# A nanobody against a clostridial nucleotidyl transferase domain

Our target was a polymerase nucleotidyl transferase domain-containing protein from Clostridia: MAGTTAQERLTSVLRDFKRGVEEIYGHRLKRIVLYGSHARGDAREDSDVDILLILGDPVNSADERAKLSELILELCLEHDVVLSVLPIGESTYATGKQPFLRNVRREGVVVA

We started from this nanobody, numbered sequentially along its chain: EVQLVESGGGLVQAGGSLRLSCVASGITSSPGTMAWYRQPPGNERDWVATILDSEEFYADSVKGRFTVSRDNAKNTLYLQMNSLEPEDTATYYCWDNGNKIWGQGTLVTVSS

Computed backbone of the complex, before any changes:
């Protein structure tokens, strides 16, 4: 019962996040990847929803987070989740060798 | 051991339709998240659609034309492809996120 409710919040927040970033970014939006415990299948009810947002270059993380802040707040309140969004450039995602990016490419669930 | 076998590919004229199937054999520990990817000739594998629980996500290039669905009783993931275009020509692969496995692929060729 509780797991089904948490899953419904996950799917609805992902749907709404995708719609919101499509409006903000248009063609700059390249990929949305769910990672972390929700992607692995071992999330708890209070687990963050971890999202990697891949955007067309150039990407300044602070600028992109500022553009996203109102959307993220609204979604967190509406869906009763903690939404953790990491914006990253398309070239960095494609060529980055750090363990975090390798894990996301291996374990992530693409939703856009 | 879990294996994925895609079928339903073939040659179709532009504007036509195909339905792909991906049958999972063996014992699956989680029926959670599955996806379709495609690899056009000479290009890299690219995301097409994801089914996460009851929510469906689509690449922009296929939205409105393709529908992902599954039948848990048959352990089968489907991709209904309508209004096919030559750009849809590719080998289509099934992905099971829970077991981190790919199918062998099924070739779809769309002629103009």
């Amino acid at each position: 019962m509780a797991g089904t409710t948490a899953q419904e919040r996950l799917t609805s927040v992902l749907r709404d996040f995708k719609r919101g970033v499509e409006e903000i970014y248009g063609h700059r939006l390249k990929r949305i990847v769910l990672y972390g415990s929700h992607a692995r299948g071992d999330a708890r009810e209070d687990s963050d929803v971890d999202i990697l947002l891949i955007l067309g270059d150039p990407v300044n993380s602070a600028d992109e987070r500022a553009k996203l802040s109102e959307l993220i707040l609204e979604l967190c309140l509406e869906h009763d989740v903690v939404l953790s969004v990491l914006p990253i450039g398309e070239s960095t995602y494609a060529t980055g060798k750090q363990p975090f990016l390798r894990n996301v490419r291996r374990e992530g669930v693409v939703v856009a | 051991e879990v294996q994925l076998v895609e079928s339903g590919g073939g040659l179709v004229q532009a504007g036509g339709s195909l339905r792909l199937s991906c049958v999972a054999s063996g014992i699956t520990s989680s029926p959670g998240t599955m996806a379709w990817y495609r690899q056009p000739p000479g290009n890299e594998r690219d995301w097409v659609a994801t089914i996460l629980d009851s929510e469906e996500f689509y690449a922009d290039s296929v939205k409105g034309r393709f529908t992902v669905s599954r039948d848990n009783a048959k352990n089968t993931l489907y991709l209904q492809m309508n209004s096919l275009e030559p750009e849809d020509t590719a080998t289509y692969y099934c992905w099971d996120n829970g077991n981190k496995i790919w199918g062998q692929g099924t070739l779809v060729t769309v002629s103009s």

The site combined a target helix carrying Q7, L10, T11, L14, R15 and K18, a strand running from V109 to A112, and nearby A39 and E107. Every structure and binding change here was computed, and none was measured. Each trial edited the best design so far, which we'll call the reference.

## CDR2 and the target helix

The first trial changed P to M at position 31, M to A at 34, D to N at 53 and E to V at 55. The first two had no steady target contact, while D53 touched target Q7, and E55 touched target T11 and formed a salt bridge with R15. The combination was predicted to be affinity-neutral and was set aside. N53 added a contact with T11, while V55 lost R15, suggesting that the salt bridge was dispensable in this combination.

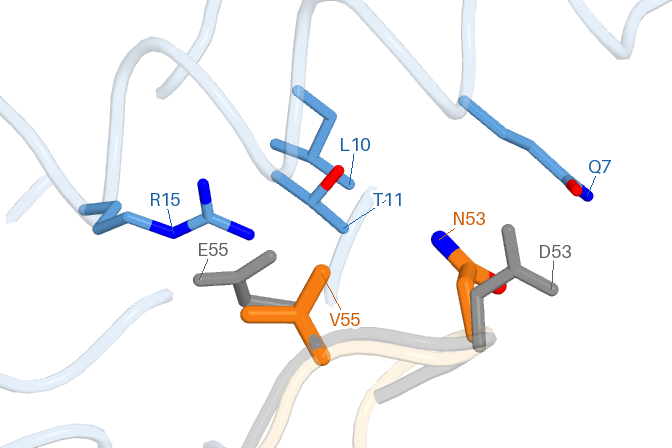
E to V at 55 and D to N at 53, with old side chains gray, new ones orange, and target Q7, T11 and R15 blue. In every panel, a dashed line is a polar contact in that particular model; the description keeps to bonds found in a majority of the models.

Next came F to I at position 57, where the ring lay against target L14 and V111. Predicted binding was greatly weakened relative to the reference. No reliable pose emerged, perhaps because a branched side chain could not replace the broad ring.

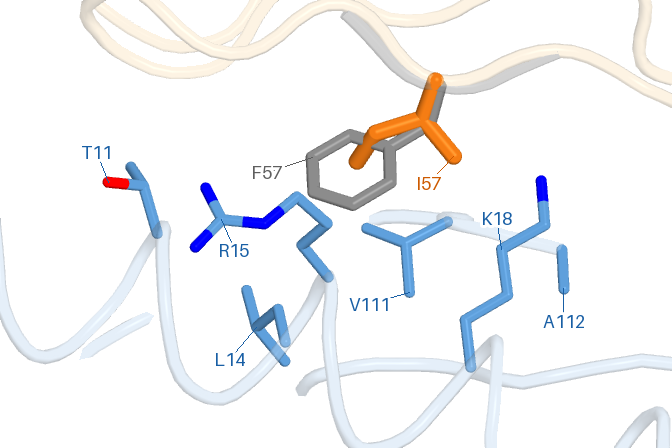
F to I at 57, overlaid on the earlier pose beside target L14 and V111.

The third trial changed T to D at position 33, T to V at 50, L to W at 52 and D to M at 53. T33 had touched target V109, T50 had hydrogen-bonded to the V110 backbone, L52 had grazed the helix and D53 had met Q7. Grafting these edits onto the reference greatly loosened its modelled grip. There was no dependable pose to inspect, although valine lacks the hydroxyl that T50 used.

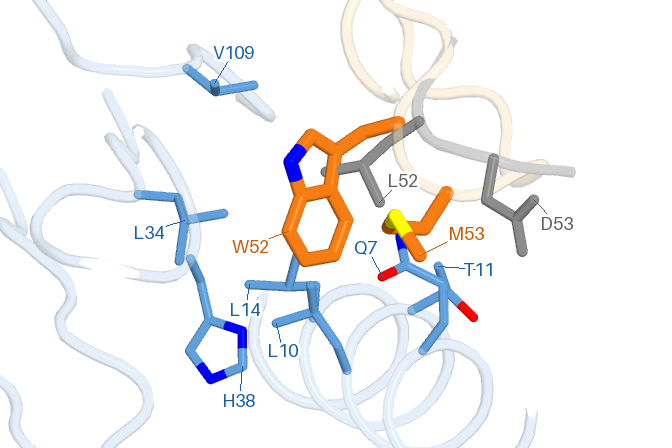
L to W at 52 and D to M at 53, overlaid on the earlier pose near target Q7, L10 and L14.

## Around target V109 and V111

Then came T to P at position 33 alone, beside target V109. The predicted outcome was a gain, and this became the reference. P33 kept that contact, and binder N97 gained a hydrogen bond to the target's E107 backbone. Proline's rigidity may have helped position the neighbouring loops.

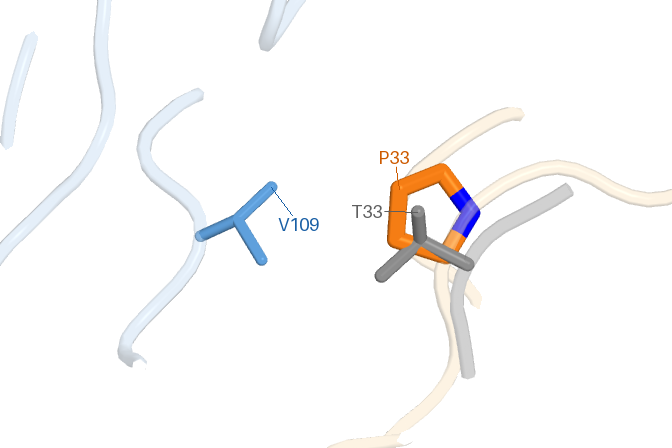
T to P at 33, beside target V109.

N to Q at position 97 lengthened a side chain that hydrogen-bonded to the backbones of target A39 and E107 and touched V109. The modelled complex seemed more loosely bound, so N97 stayed. Glutamine made the same contacts, which left the loss unexplained.

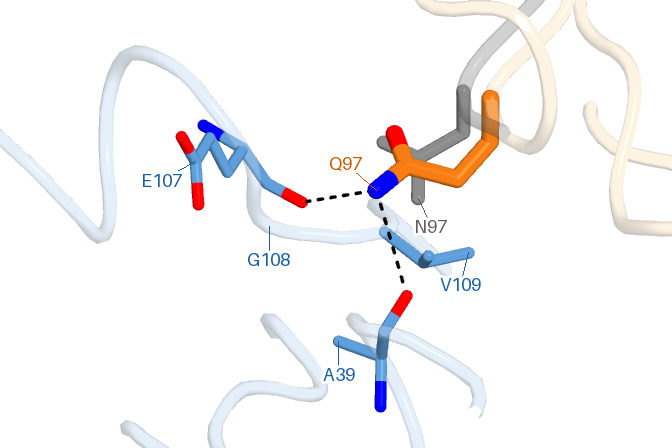
N to Q at 97, with target A39, E107 and V109.

F to L at position 57 replaced the ring against target L14 and V111. Against the reference, this was predicted to leave a far poorer binder. Leucine yielded no trustworthy pose, suggesting that hydrophobicity alone was insufficient here.

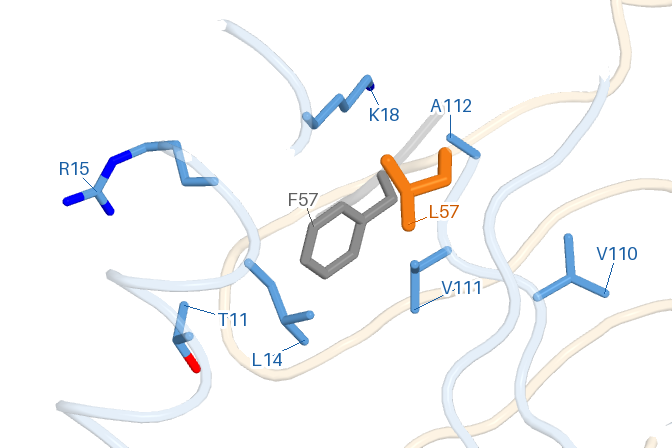
F to L at 57, with target L14, R15 and V111.

The next trial combined P to L at position 33, D to S at 53, Y to F at 58 and N to P at 97. The old residues met target V109, Q7, K18 and the A39 and E107 backbones, respectively. The variant was predicted to be strongly affinity-reducing. Proline, having no donor, lost both hydrogen bonds at 97, and position 58 lost its backbone bond to K18. These losses plausibly outweighed a new bond from binder W47 to target V110.

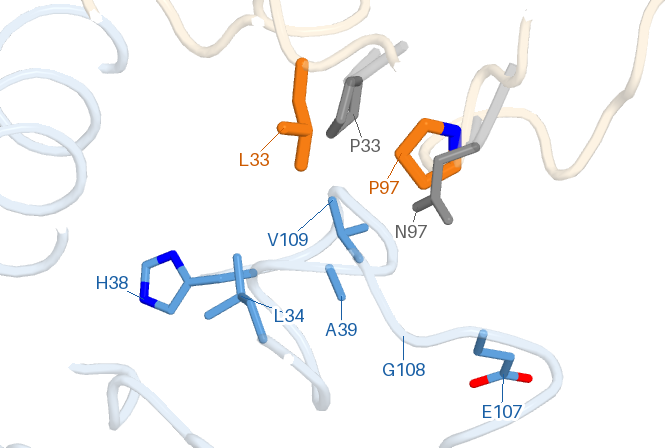
N to P at 97 and P to L at 33, with target A39, E107 and V109.

## Between helix and strand

Another trial changed D to G at position 53, F to N at 57, Y to V at 58 and K to S at 100. These had contacted target Q7, the L14 and V111 pair, K18 and E107, respectively. Computed binding fell far below the reference. N57 kept only V111, G53 merely brushed Q7, and the other two lost steady contact. The damage may have been shared.

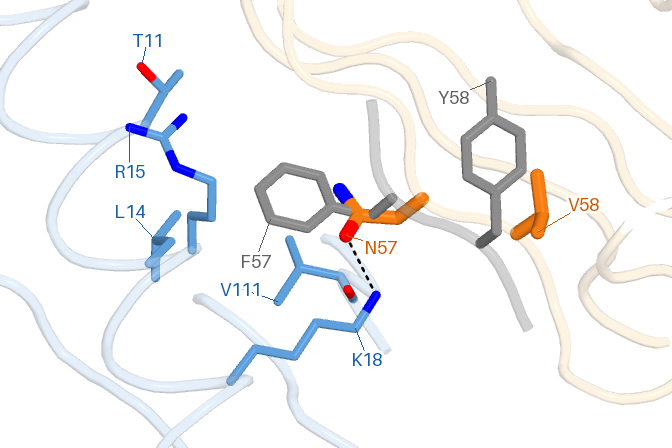
F to N at 57 and Y to V at 58, with target L14, K18 and V111.

L to N at position 52 altered a residue now resting on target T11. This edit was predicted to loosen the grip sharply. No convincing pose remained, possibly because a polar amide suited the largely hydrophobic surroundings poorly.

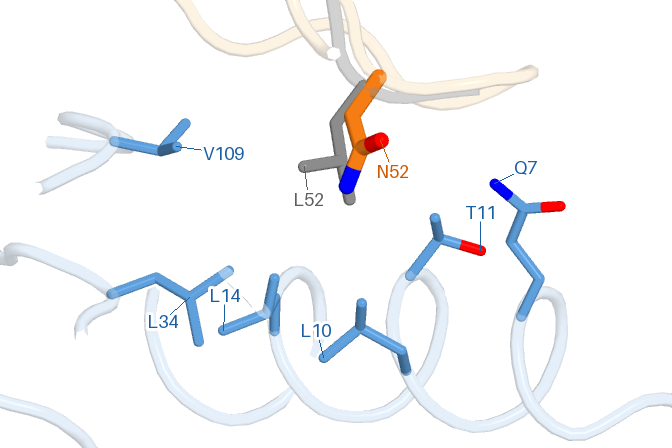
L to N at 52, overlaid on the earlier pose near target L10, T11 and L14.

P to F at position 33 enlarged the residue touching target V109. The computed outcome, compared with the reference, was a large loss. F33 also reached L14 and V111, but the pose shifted and binder D46 lost its salt bridge to target R31. The ring was probably too bulky for the original arrangement.

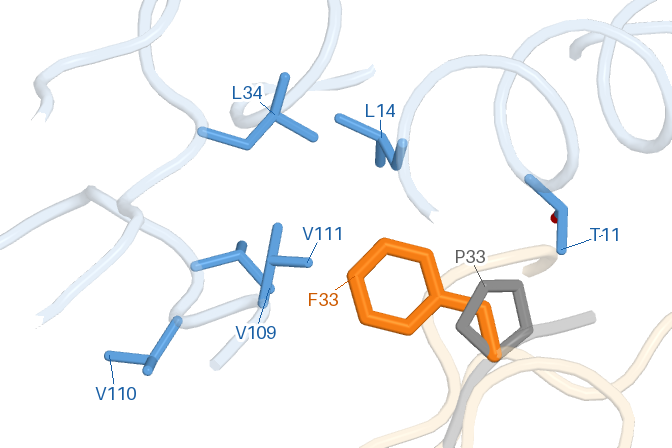
P to F at 33, with the old binder overlaid on the new pose near target L14, V109 and V111.

Next were L to I at position 52, F to L at 57, Y to F at 58 and K to R at 100, whose target partners included T11, L14, K18 and E107, respectively. The modelled complex seemed far more loosely bound. It had no reliable pose, and leucine at 57, already damaging alone, could have been enough to explain that.

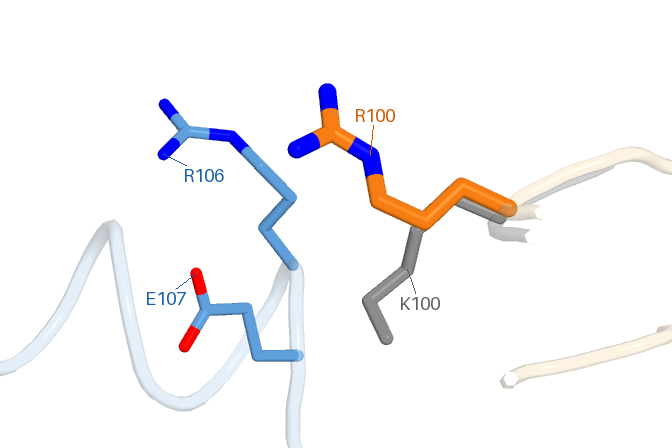
K to R at 100, overlaid on the earlier pose beside target R106 and E107.

## The flanks at target Q7 and E107

D to Y at position 53 replaced the acid beside target Q7. This was predicted to make a better binder, and it became the reference. Y53 touched both Q7 and L10, so the ring may have offered useful nonpolar surface to the helix.

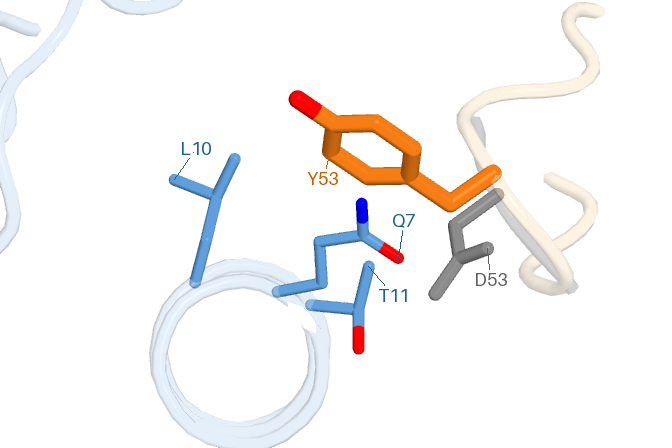
D to Y at 53, with target Q7, L10 and T11.

K to L at position 100 removed a charge lying against target R106 and E107. The edit was affinity-neutral in the prediction, so K100 stayed. Leucine retained only E107, suggesting that neither the charge nor the R106 contact mattered much.

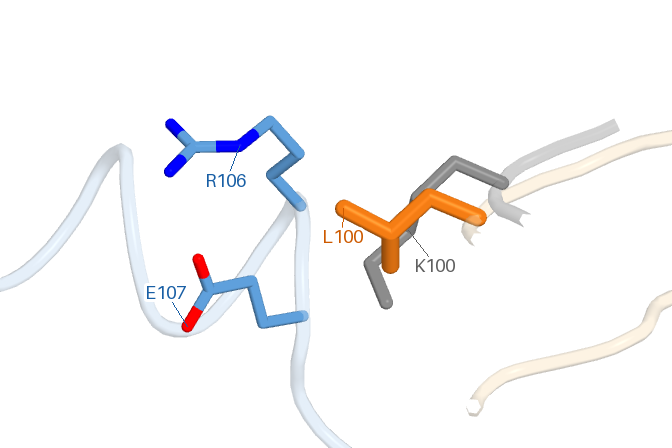
K to L at 100, with target R106 and E107.

The following trial changed S to P at position 30, P to T at 33, Y to G at 53 and E to I at 55. S30 had no steady partner, P33 met target V109, Y53 met Q7 and L10, and E55 met T11 and R15. Predicted binding was much weaker than the reference's. The L10 contact, the R15 salt bridge and binder Y58's bond to K18 all disappeared. Removing both earlier improvements probably contributed.

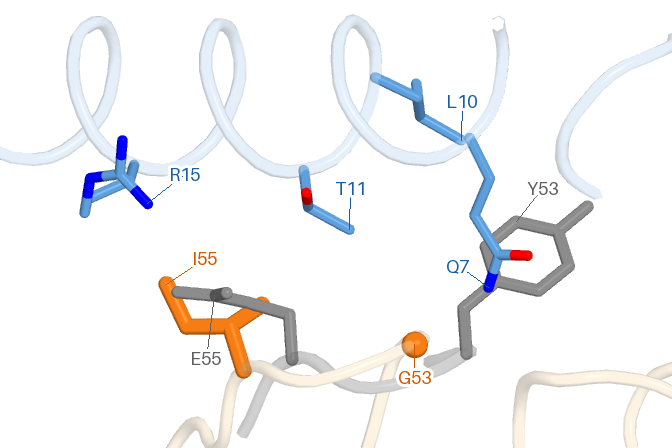
E to I at 55 and Y to G at 53, with target Q7, L10, T11 and R15.

E to L at position 55 came alone, replacing the partner of target T11 and R15. It loosened the reference's modelled grip. L55 touched L10 instead, and binder Y53 gained a hydrogen bond to target H38, but the salt bridge and Y58's bond to K18 vanished. Since an earlier variant tolerated losing that bridge, the wider rearrangement may have mattered.

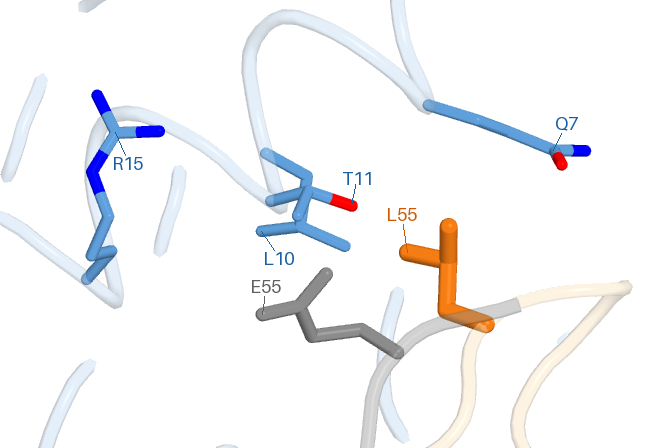
E to L at 55, with target L10, T11 and R15.

## CDR1 and CDR3 near target A39

Then came P to V at position 33, Y to F at 53, F to P at 57 and N to G at 97. Their target contacts had included V109, Q7, L14 and A39, respectively. The predicted outcome was a heavy loss. No credible pose emerged, and losing the ring at 57 and the amide at 97 were both plausible causes.

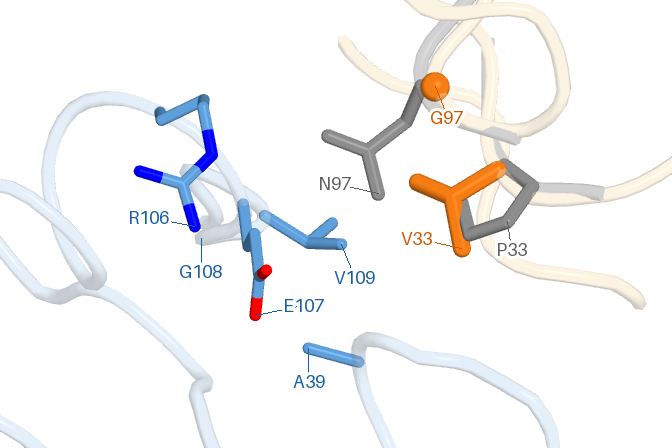
N to G at 97 and P to V at 33, overlaid on the earlier pose near target A39, E107 and V109.

Another combination changed P to I at position 33, E to A at 55, N to Q at 97 and K to L at 100. P33 had touched target V109, E55 the helix at T11 and R15, N97 the A39 and E107 backbones, and K100 both R106 and E107. The modelled complex seemed more tightly bound, and all four edits entered the reference.

I33 reached A39 as well as V109, Q97 kept both hydrogen bonds, A55 kept T11 and L100 kept E107. Binder W47, L52 and F57 gained contacts with target R31, L10 and R15, respectively, while Y53 lost L10. Better overall packing may explain the gain, but no single edit could take the credit.

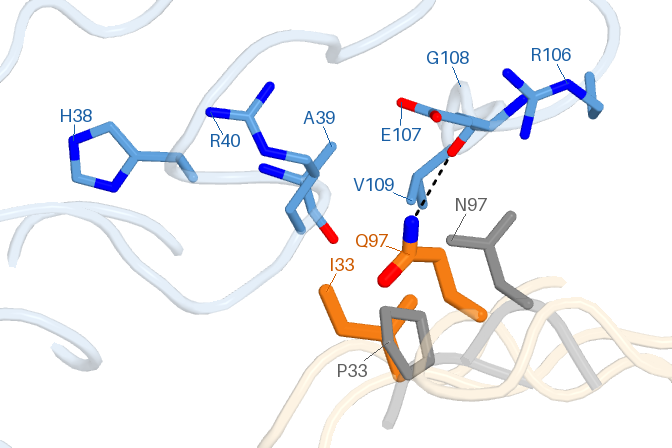
N to Q at 97 and P to I at 33, with target A39, E107 and V109.

I to T at position 33 restored the original residue where isoleucine touched target A39 and V109. This was predicted to leave binding about unchanged, so I33 stayed. Threonine lost A39 while binder L52 regained target T11, suggesting that the extra A39 contact was not essential.

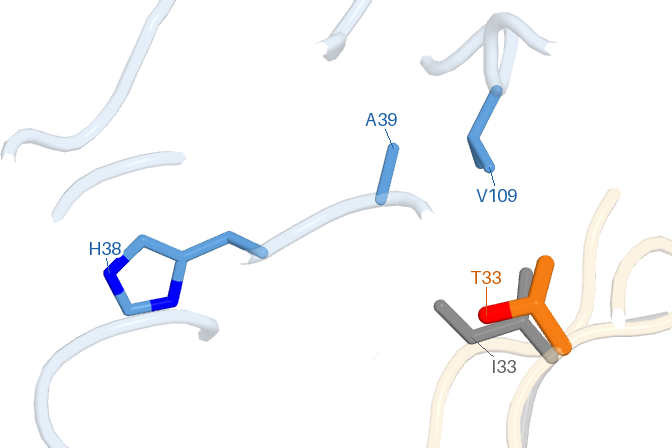
I to T at 33, with target H38, A39 and V109.

## The whole interface

The best design carried I33, Y53, A55, Q97 and L100, and was predicted to bind far better than the start: EVQLVESGGGLVQAGGSLRLSCVASGITSSPGIMAWYRQPPGNERDWVATILYSAEFYADSVKGRFTVSRDNAKNTLYLQMNSLEPEDTATYYCWDQGNLIWGQGTLVTVSS

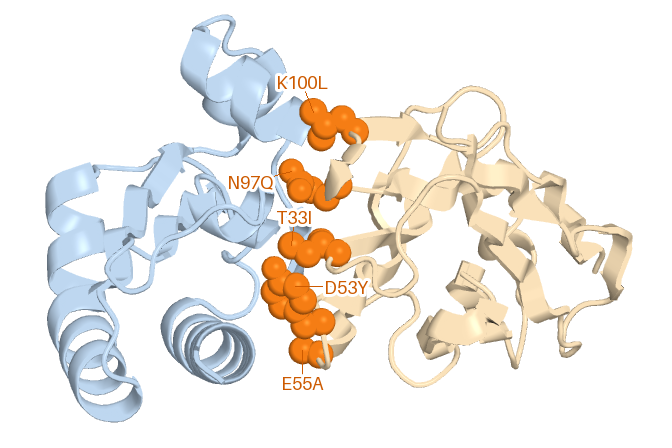
The final complex, with the target pale blue, the binder pale orange and side chains that differ from the start as orange spheres.

So what did this target want? The predictions favored phenylalanine at binder position 57 against target L14 and V111, leucine at 52 beside the helix, and tyrosine at 53 near Q7. They favored an amide at 97 that could reach the A39 and E107 backbones, although glutamine lost alone and succeeded only in company. Position 33 accepted proline, isoleucine or threonine depending on context, and the best design needed no charge at 55 or 100.

That design also kept binder D46 paired with target R31, W47 against the strand and T50 bonded to V110, though none was tested alone. The predictions disfavored a bulky ring at 33, polar asparagine at 52, leucine at 55 and every tested replacement of F57.